Scientist: What surface of the target does the binder cover?

Colleague: A largely helical face of a molluscan Complex 1 LYR protein domain-containing protein, where aromatic and aliphatic side chains lie between charged ones. The binder is an antibody Fv.

Scientist: Here is the target sequence: MNHQYSKALSLYRALIRKGHTLRLTDKDFYLKRVRKEFEKNRNLADEAQIQKCIEKGEELMKRDNIM

And here is the starting binder: VH: QVQLPESGPRLVKPSETLSLTCSVSGESISSSSYYWTWIRQHPGKGLEWIGNIHYSGSTNYSPSLKTRLTISIDTSKNQFYLRLNSATAADTAVYYCARAQSFFFGSFSFSIGLDVWGQGTTVTVSS VL: DIVMTQSPLSLPVTPGEPASISCRSSQSDPELRDGVTVDWYLQKPGQSPQLLIYLIDIPYSGVPDRFSGSGSGTYFTLKISRVEAEDVGVYYCMQSFPGLPTFGQGTKVEIK

Predicted complex (target, then binder):
């Protein structure tokens, strides 16, 4: 459980850092959306659901790097 | 522009309650996005985190102050408060209120970055 | 409680020189290392503290690019690539995960 929260924080940091590479007009919208998406998951308690959310975020990071 | 002025009595007698108000302007205190935080700084010393509150009423307290500490919020006045019971000279400090962004994931939450600070108010505990 | 230990506690500098401040966390659980969060703050003389770097290495809005953060595990660093006169003051690290937030003791940066 604590390991998954550490991974979620690492992912959150990576997503926030990616937002700092965006143009200013997109940056505020993007950062608010990232925070809101994580807030939507505040009621997850199932480790499988938590892991699935982490995996989807990691896939998004890989796709943007390919592009 | 968000501002967080602190207010309250500058002199508190030993054994009395130290009570401070942080008045939030420029945004609503009723936001799931933030923790509202108290920090203090003793004369000539470093920063000490005291505690915080989310607008939902959820609080976190420094273990060293927990037994004497109450942080509360009044969303209708856009204010949050510090009460520290049984004051001693060791509570003499500059008190700051500050805003932090919240992070929630599963049952886990914490504050990220104290990005807006008040100007600070000096409280002296002396007879 | 997590203890954050800063080094050095006093740092005299000449303008134009680089500066480096370290912060070590007493947190020792290897399963939590990836999620450790550290912020850096500057308190200029007579002012309230201000956020410089959050989440280890992300600069806050408006912070000059001469400031950078780094680190992992239990060891974290703030670097100033070229110190300017307005950078004098006391620098604090703060750990906000795991556990409740705690500040380091501060590092006083001053012009010699």
């Amino acid at each position: 459980m604590n390991h998954q929260y550490s991974k979620a924080l690492s992912l959150y940091r990576a997503l926030i850092r990616k937002g700092h590479t965006l143009r200013l007009t997109d940056k505020d919208f993007y950062l608010k959306r990232v925070r809101k998406e994580f807030e939507k998951n505040r009621n997850l308690a199932d480790e499988a659901q938590i892991q699935k959310c982490i995996e989807k975020g990691e896939e998004l990071m890989k796709r943007d790097n390919i592009m | 522009q968000v501002q967080l002025p602190e207010s309250g009595p500058r002199l508190v007698k030993p054994s009395e309650t130290l009570s401070l108000t942080c008045s939030v302007s420029g945004e609503s205190i009723s936001s799931s996005s933030y923790y509202w935080t108290w920090i203090r700084q003793h004369p000539g010393k470093g920063l000490e985190w005291i505690g915080n509150i989310h607008y939902s009423g959820s609080t976190n307290y420094s273990p060293s102050l927990k037994t004497r500490l109450t942080i509360s919020i009044d969303t209708s006045k856009n204010q949050f408060y510090l009460r520290l019971n049984s004051a001693t000279a060791a509570d003499t400090a500059v008190y700051y209120c500050a805003r932090a962004q919240s992070f929630f994931f599963g049952s886990f939450s914490f504050s990220i970055g104290l990005d807006v600070w008040g100007q600070g108010t000096t409280v002296t505990v002396s007879s | 409680d997590i203890v954050m230990t800063q080094s050095p506690l006093s740092l005299p500098v000449t303008p134009g020189e680089p500066a480096s401040i370290s912060c070590r966390s007493s947190q020792s659980d290897p399963e939590l290392r990836d999620g450790v969060t550290v912020d850096w703050y500057l308190q200029k003389p007579g002012q309230s503290p201000q956020l410089l770097i959050y989440l280890i290495d992300i600069p806050y809005s408006g912070v000059p690019d001469r400031f950078s953060g780094s680190g992992s595990g239990t060891y974290f660093t703030l670097k100033i690539s070229r110190v300017e006169a307005e950078d004098v003051g006391v620098y604090y690290c703060m750990q906000s995960f795991p556990g409740l937030p705690t500040f380091g003791q501060g590092t006083k940066v001053e012009i010699k």

Colleague: Numbering is sequential along each chain, with no antibody scheme applied. All structures and outcomes here are computational predictions, and none has been measured.

Scientist: What happens with heavy F105L, in CDR-H3?

Colleague: It is predicted to be neutral, so the starting design remains the current lead. Heavy Phe105 lies against target Tyr5, Ala8, Phe38, Asn41, Ile50 and Cys53. Leucine keeps only Ala8 and Ile50, yet this smaller hydrophobic side chain appears to suffice.

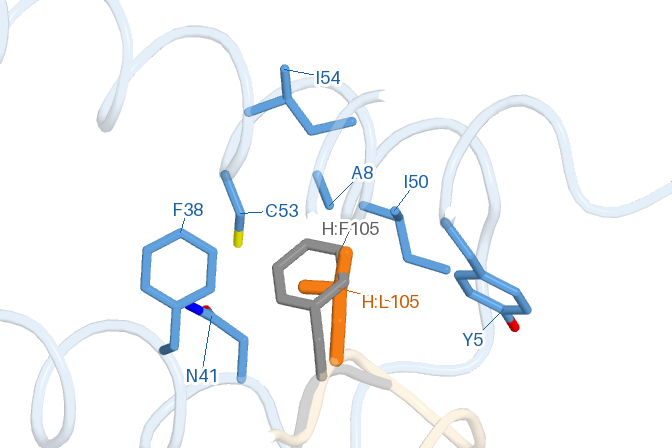
Heavy F105L near target Ala8, Phe38 and Ile50, with the old side chain gray, the new one orange and target residues blue. Here and below, any dashes link polar atoms that lie close in one sampled model; only those that persist from model to model count as bonds in the text.

Scientist: And heavy F105I + S107M?

Colleague: That mutant scores below the current lead. Besides changing the ring at heavy 105, it removes the heavy Ser107 hydroxyl, and serine there hydrogen-bonds to target Tyr5. The mutant has no reliable modelled placement, and this pair cannot tell us which edit matters.

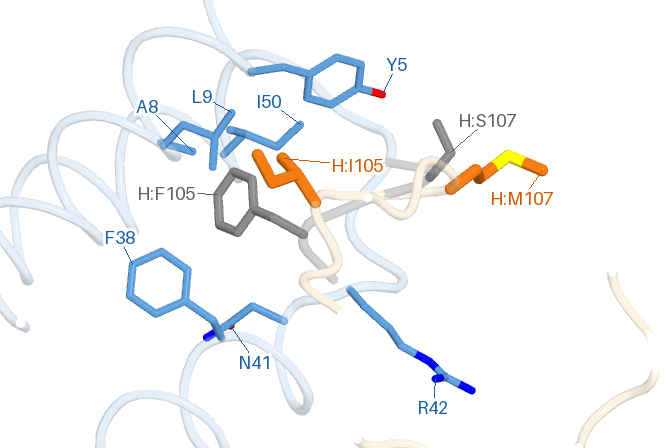
Heavy F105I + S107M near target Tyr5, Phe38 and Asn41.

Scientist: What about light F97Y, in CDR-L3?

Colleague: It scores level with the current lead and is not kept. Both rings rest against target Leu9, so the added hydroxyl seems to leave that hydrophobic contact undisturbed.

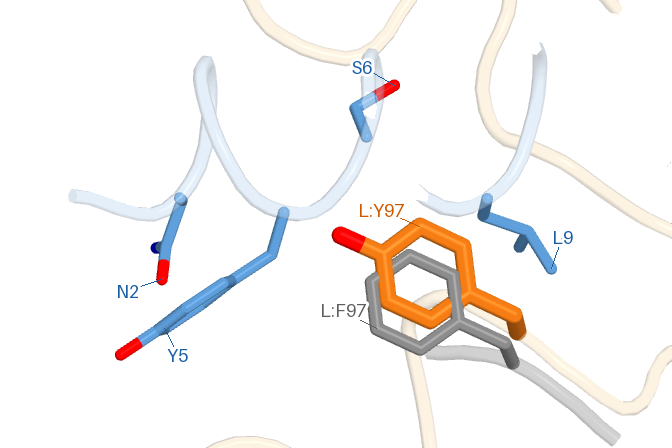
Light F97Y near target Tyr5, Ser6 and Leu9.

Scientist: How does heavy F103Y + light L55T fare?

Colleague: The pair is predicted to be deleterious. Heavy Phe103 contacts target Leu9, Tyr12 and Phe38, while light Leu55, in CDR-L2, meets target Tyr12 and Arg13. Both edits add polarity around the same tyrosine, but the predicted complex is too uncertain to blame either.

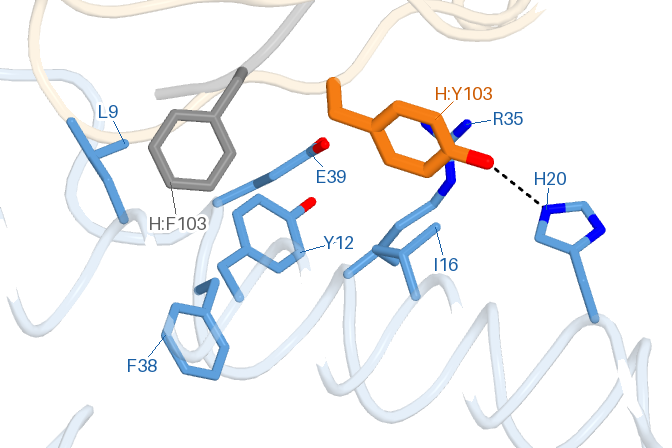
Heavy F103Y near target Leu9, Tyr12, Arg35 and Phe38.

Scientist: And heavy F105I by itself?

Colleague: It scores below the current lead, so the earlier pair did not need S107M to lose ground. No trustworthy pose emerges. Since leucine is tolerated, I infer that shape matters: isoleucine branches right beside the backbone, which may suit neither the loop nor the space by target Ala8 and Ile50.

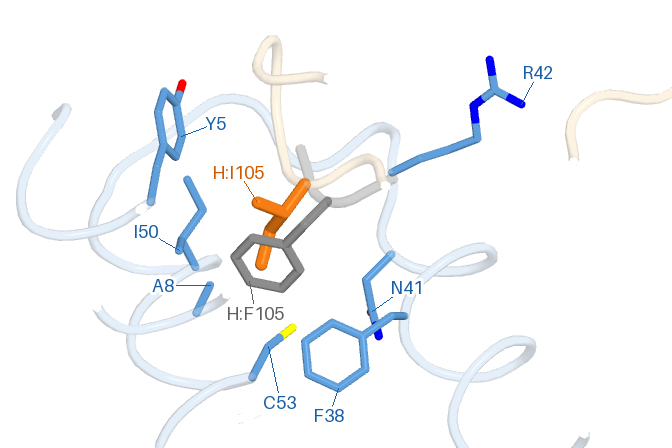
Heavy F105I near target Ala8, Phe38, Ile50 and Cys53.

Scientist: What does light G35S do in CDR-L1?

Colleague: The prediction is neutral, and the current lead stands. Light Gly35 only grazes target Ser6 and Leu9. Serine adds a hydrogen bond to Ser6, and light Leu55 gains a backbone hydrogen bond to target Arg13. Such bonds may earn little if they merely replace bonds to water.

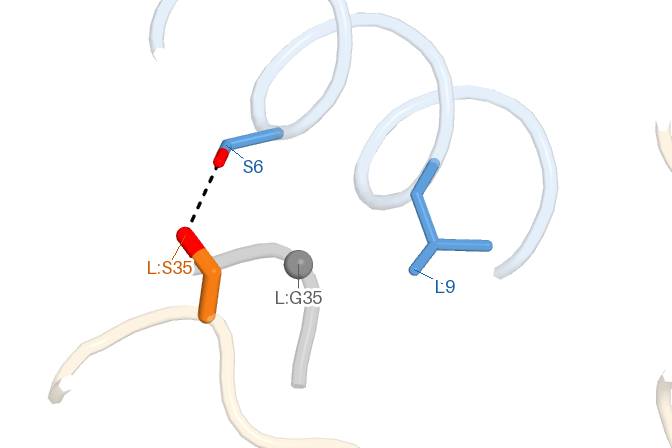
Light G35S near target Ser6 and Leu9.

Scientist: What about heavy F103Y alone?

Colleague: It scores about even with the current lead and is not adopted. Tyrosine gives up target Leu9 and Phe38, but contacts and hydrogen-bonds to target Tyr12 and Arg35. Meanwhile heavy Ser32 loses its hydrogen bond to target Glu39. That looks like an even trade, and it points to light L55T, alone or in combination, as the earlier pair's problem.

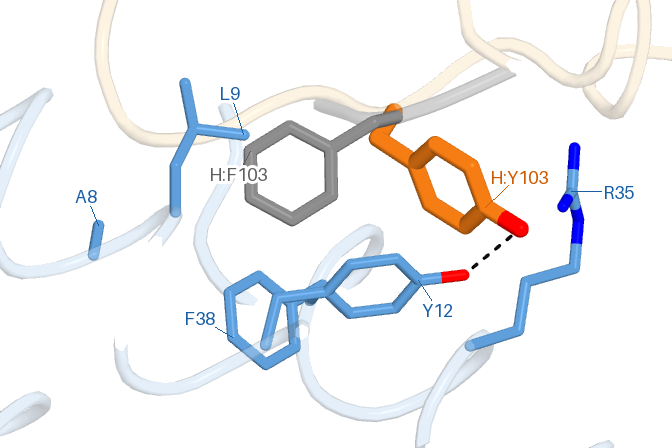
Heavy F103Y near target Tyr12, Arg35 and Phe38.

Scientist: And light G35W + Y54E?

Colleague: Together they are predicted to be deleterious. Tryptophan could crowd a site that accepts glycine or serine, and glutamate puts a charge where framework residue light Tyr54 covers hydrophobic target Ile16. Either could be responsible, and there is no dependable pose to check.

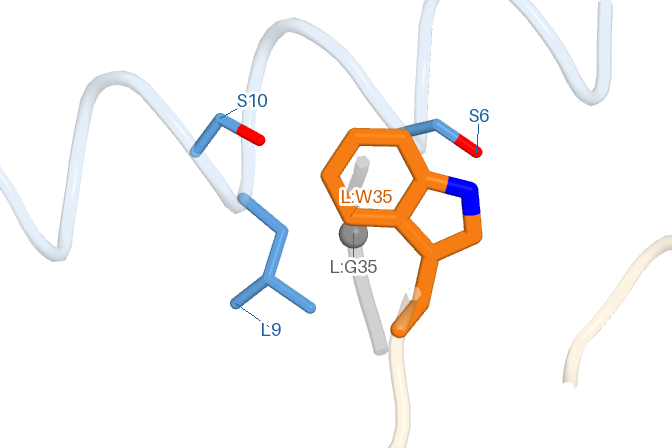
Light G35W near target Ser6, Leu9 and Ser10.

Scientist: How about light L55V?

Colleague: This mutant scores below the current lead. Its placement is unresolved, but valine, like threonine, is shorter than leucine and branches near the backbone. Both results suggest that reaching target Tyr12 and Arg13 takes leucine's length or shape, beyond simple hydrophobicity.

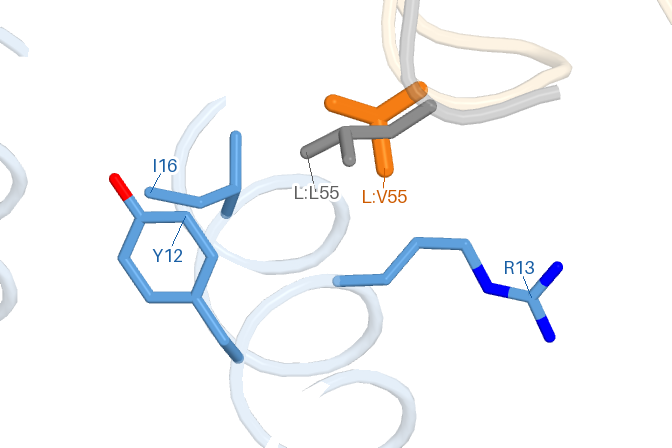
Light L55V near target Tyr12, Arg13 and Ile16.

Scientist: What comes of light I58W, also in CDR-L2?

Colleague: A deleterious effect is predicted. Light Ile58 nestles against target Ile16, Arg17 and His20. A broad, rigid indole may not fit against that stretch of helix, though the model offers no credible arrangement to confirm a clash.

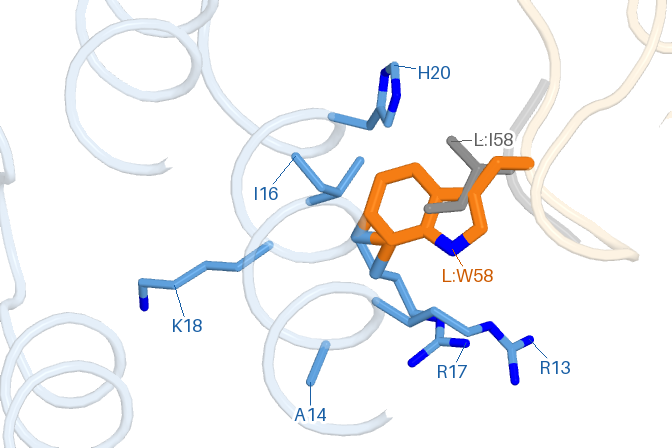
Light I58W near target Ile16, Arg17 and His20.

Scientist: And heavy G106H + light I58R?

Colleague: That scores far below the current lead. Heavy Gly106, in CDR-H3, forms a backbone-to-backbone hydrogen bond with target Asn41, and histidine could disturb the loop shape behind it. Arginine at light 58 brings a positive charge toward target Arg17. With two edits and no reliable pose, both explanations remain guesses.

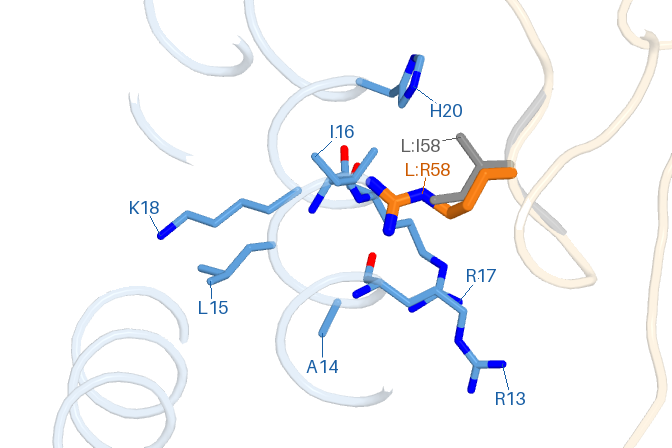
Light I58R, laid onto the earlier design's pose, near target Ile16, Arg17 and His20.

Scientist: What about light T37L, in CDR-L1?

Colleague: It is predicted to be beneficial and becomes the current lead. Light Thr37 has no consistent partner, whereas leucine reaches target Leu9, plausibly shielding more nonpolar surface. The surrounding loop changes its contacts too. Light Asp29 hydrogen-bonds to target Ser6, light Glu31 meets target His3, and light Asp34 forms a salt bridge with target Arg13, while light Leu32 leaves target Asn2. The gain may be spread across these changes.

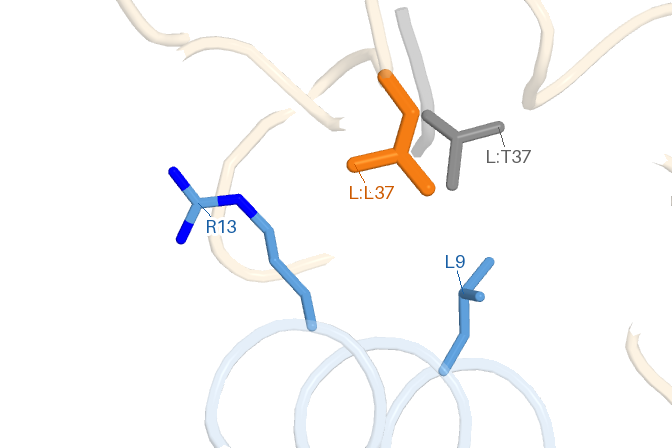
Light T37L near target Leu9 and Arg13.

Scientist: And heavy I112N, in CDR-H3?

Colleague: It scores above the current lead and takes its place, with light T37L retained. Heavy Ile112 leans on target Tyr12, while asparagine makes no lasting target contact in this mutant, so the local contacts don't explain the gain. Heavy Phe104 picks up a backbone hydrogen bond and a side-chain contact with target Glu39, which suggests that the loop settles differently.

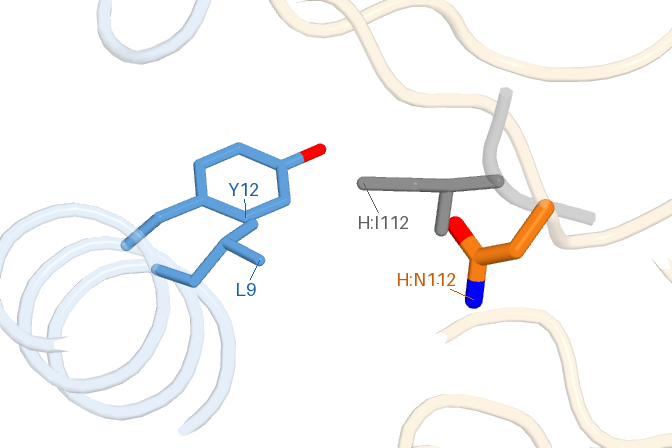
Heavy I112N near target Leu9 and Tyr12.

Scientist: What does light V36K + P98Q do?

Colleague: The mutant scores far above the current lead, and both edits are carried forward. Neither old residue engages the target consistently. Light Lys36, in CDR-L1, only brushes target Leu9, while light Gln98, in CDR-L3, lies against target Tyr5 and makes a backbone hydrogen bond to it. Replacing proline frees a backbone NH and loosens the loop, which may help.

The binder also sits differently. Heavy His54 now hydrogen-bonds to target Glu39 and contacts target Arg42, and the heavy Ser102 backbone bonds to target Arg35. Heavy Phe104 loses its backbone bond to Glu39, and heavy Phe105 leaves target Tyr5 and Asn41. Neither edit can be credited separately.

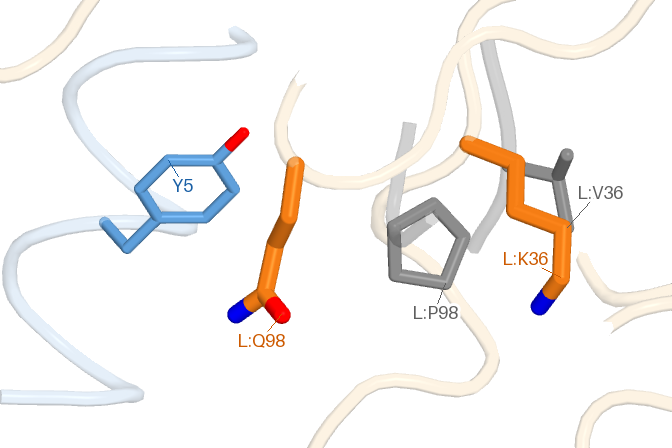
Light V36K + P98Q with target Tyr5, the old binder laid onto the new pose.

Scientist: How does heavy F110R, in CDR-H3, compare?

Colleague: It is predicted to be strongly deleterious. In the current lead, heavy Phe110 covers target Tyr5, Ala8, Leu9 and Tyr12. Arginine holds none of them, probably because burying its charge in that nonpolar patch is costly. The binder repositions, with heavy Phe103 reaching Ala8 and Leu9 and heavy Phe105 returning to Tyr5, but the new contacts of heavy His54 and Ser102 disappear.

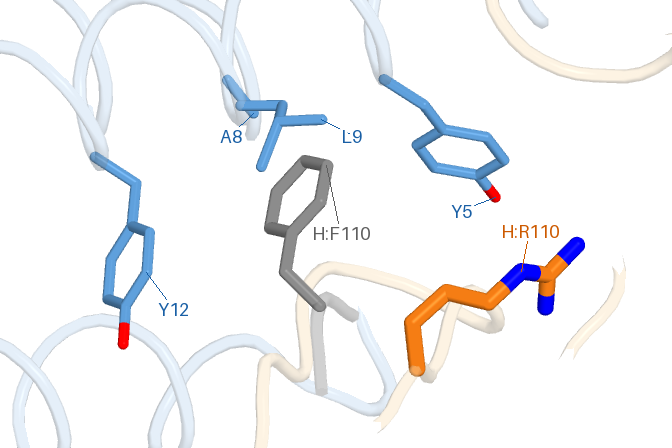
Heavy F110R near target Tyr5, Ala8, Leu9 and Tyr12.

Scientist: And light P59A, in CDR-L2?

Colleague: It is predicted to be neutral, leaving the current lead unchanged. Proline and alanine both only skim target His20, consistent with a peripheral position. Light Leu37 gains a contact with target Arg13, to no evident benefit.

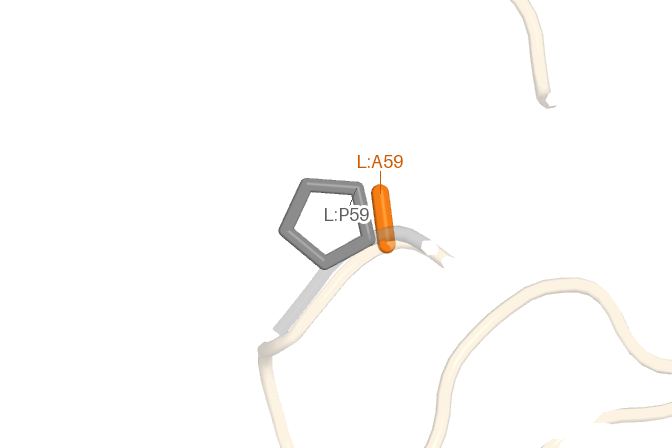
Light P59A, with no target residue close enough to be drawn.

Scientist: What about heavy G106D?

Colleague: It scores far below the current lead. Heavy Gly106 now sits loosely beside target Asn41, Arg42, Leu44, Ile50 and Cys53. Aspartate makes backbone hydrogen bonds with Asn41 and Arg42, bonds to the Leu44 backbone and contacts that leucine. Some contacts appear elsewhere too, including heavy Phe105 with Ile50. However, heavy His54 loses Arg42, heavy Ser102 loses its bond to target Arg35, and heavy Phe103 loses target Leu15.

I infer that a side chain here compromises the loop's fit despite the extra bonds. That agrees with the histidine mutant, although it carries another edit.

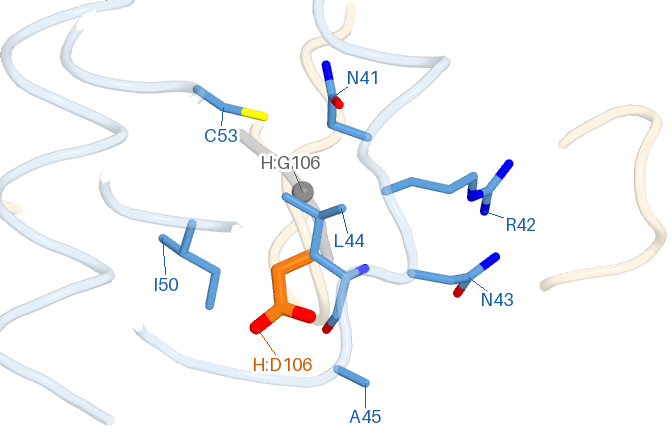
Heavy G106D near target Asn41, Arg42 and Leu44.

Scientist: Which design is best overall?

Colleague: The one carrying heavy I112N and light V36K + T37L + P98Q. It scores far above the start, and its interface is predicted with confidence. Its sequence is: VH: QVQLPESGPRLVKPSETLSLTCSVSGESISSSSYYWTWIRQHPGKGLEWIGNIHYSGSTNYSPSLKTRLTISIDTSKNQFYLRLNSATAADTAVYYCARAQSFFFGSFSFSNGLDVWGQGTTVTVSS VL: DIVMTQSPLSLPVTPGEPASISCRSSQSDPELRDGKLVDWYLQKPGQSPQLLIYLIDIPYSGVPDRFSGSGSGTYFTLKISRVEAEDVGVYYCMQSFQGLPTFGQGTKVEIK

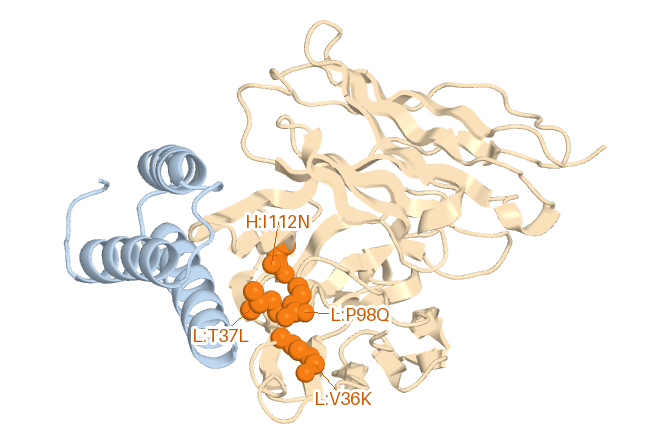
The whole final complex, with the target pale blue, the binder pale orange and side chains that differ from the start as orange spheres.

Scientist: So what does this target want from a binder?

Colleague: The predictions favor a hydrophobic CDR-H3 core. Heavy Phe110 covers target Tyr5, Ala8, Leu9 and Tyr12, while heavy Phe103 and Phe105 share target Tyr12, Leu15 and Phe38. Heavy Phe108 adds target Tyr5 and Ile50. Tyrosine at heavy 103 and leucine at heavy 105 are tolerated, at least in the starting design.

On the light chain, they favor leucine at 37 against target Leu9 and at 55 against target Tyr12 and Arg13, with Tyr54 and Ile58 over target Ile16 and His20. Lys36 and Gln98 are favored as a pair.

Polar partners complete the modelled interface. Light Asp57 pairs with target Arg13 and Arg17, heavy His54 with target Glu39, and heavy Gln101 and Ser102 with target Arg35. Heavy Asn112 hydrogen-bonds to target Tyr12 in the final model.

The predictions argue against arginine at heavy 110, isoleucine at heavy 105, short branched residues at light 55 and a bulky ring at light 58. They also favor keeping glycine at heavy 106, where extra hydrogen bonds come with a poorer result.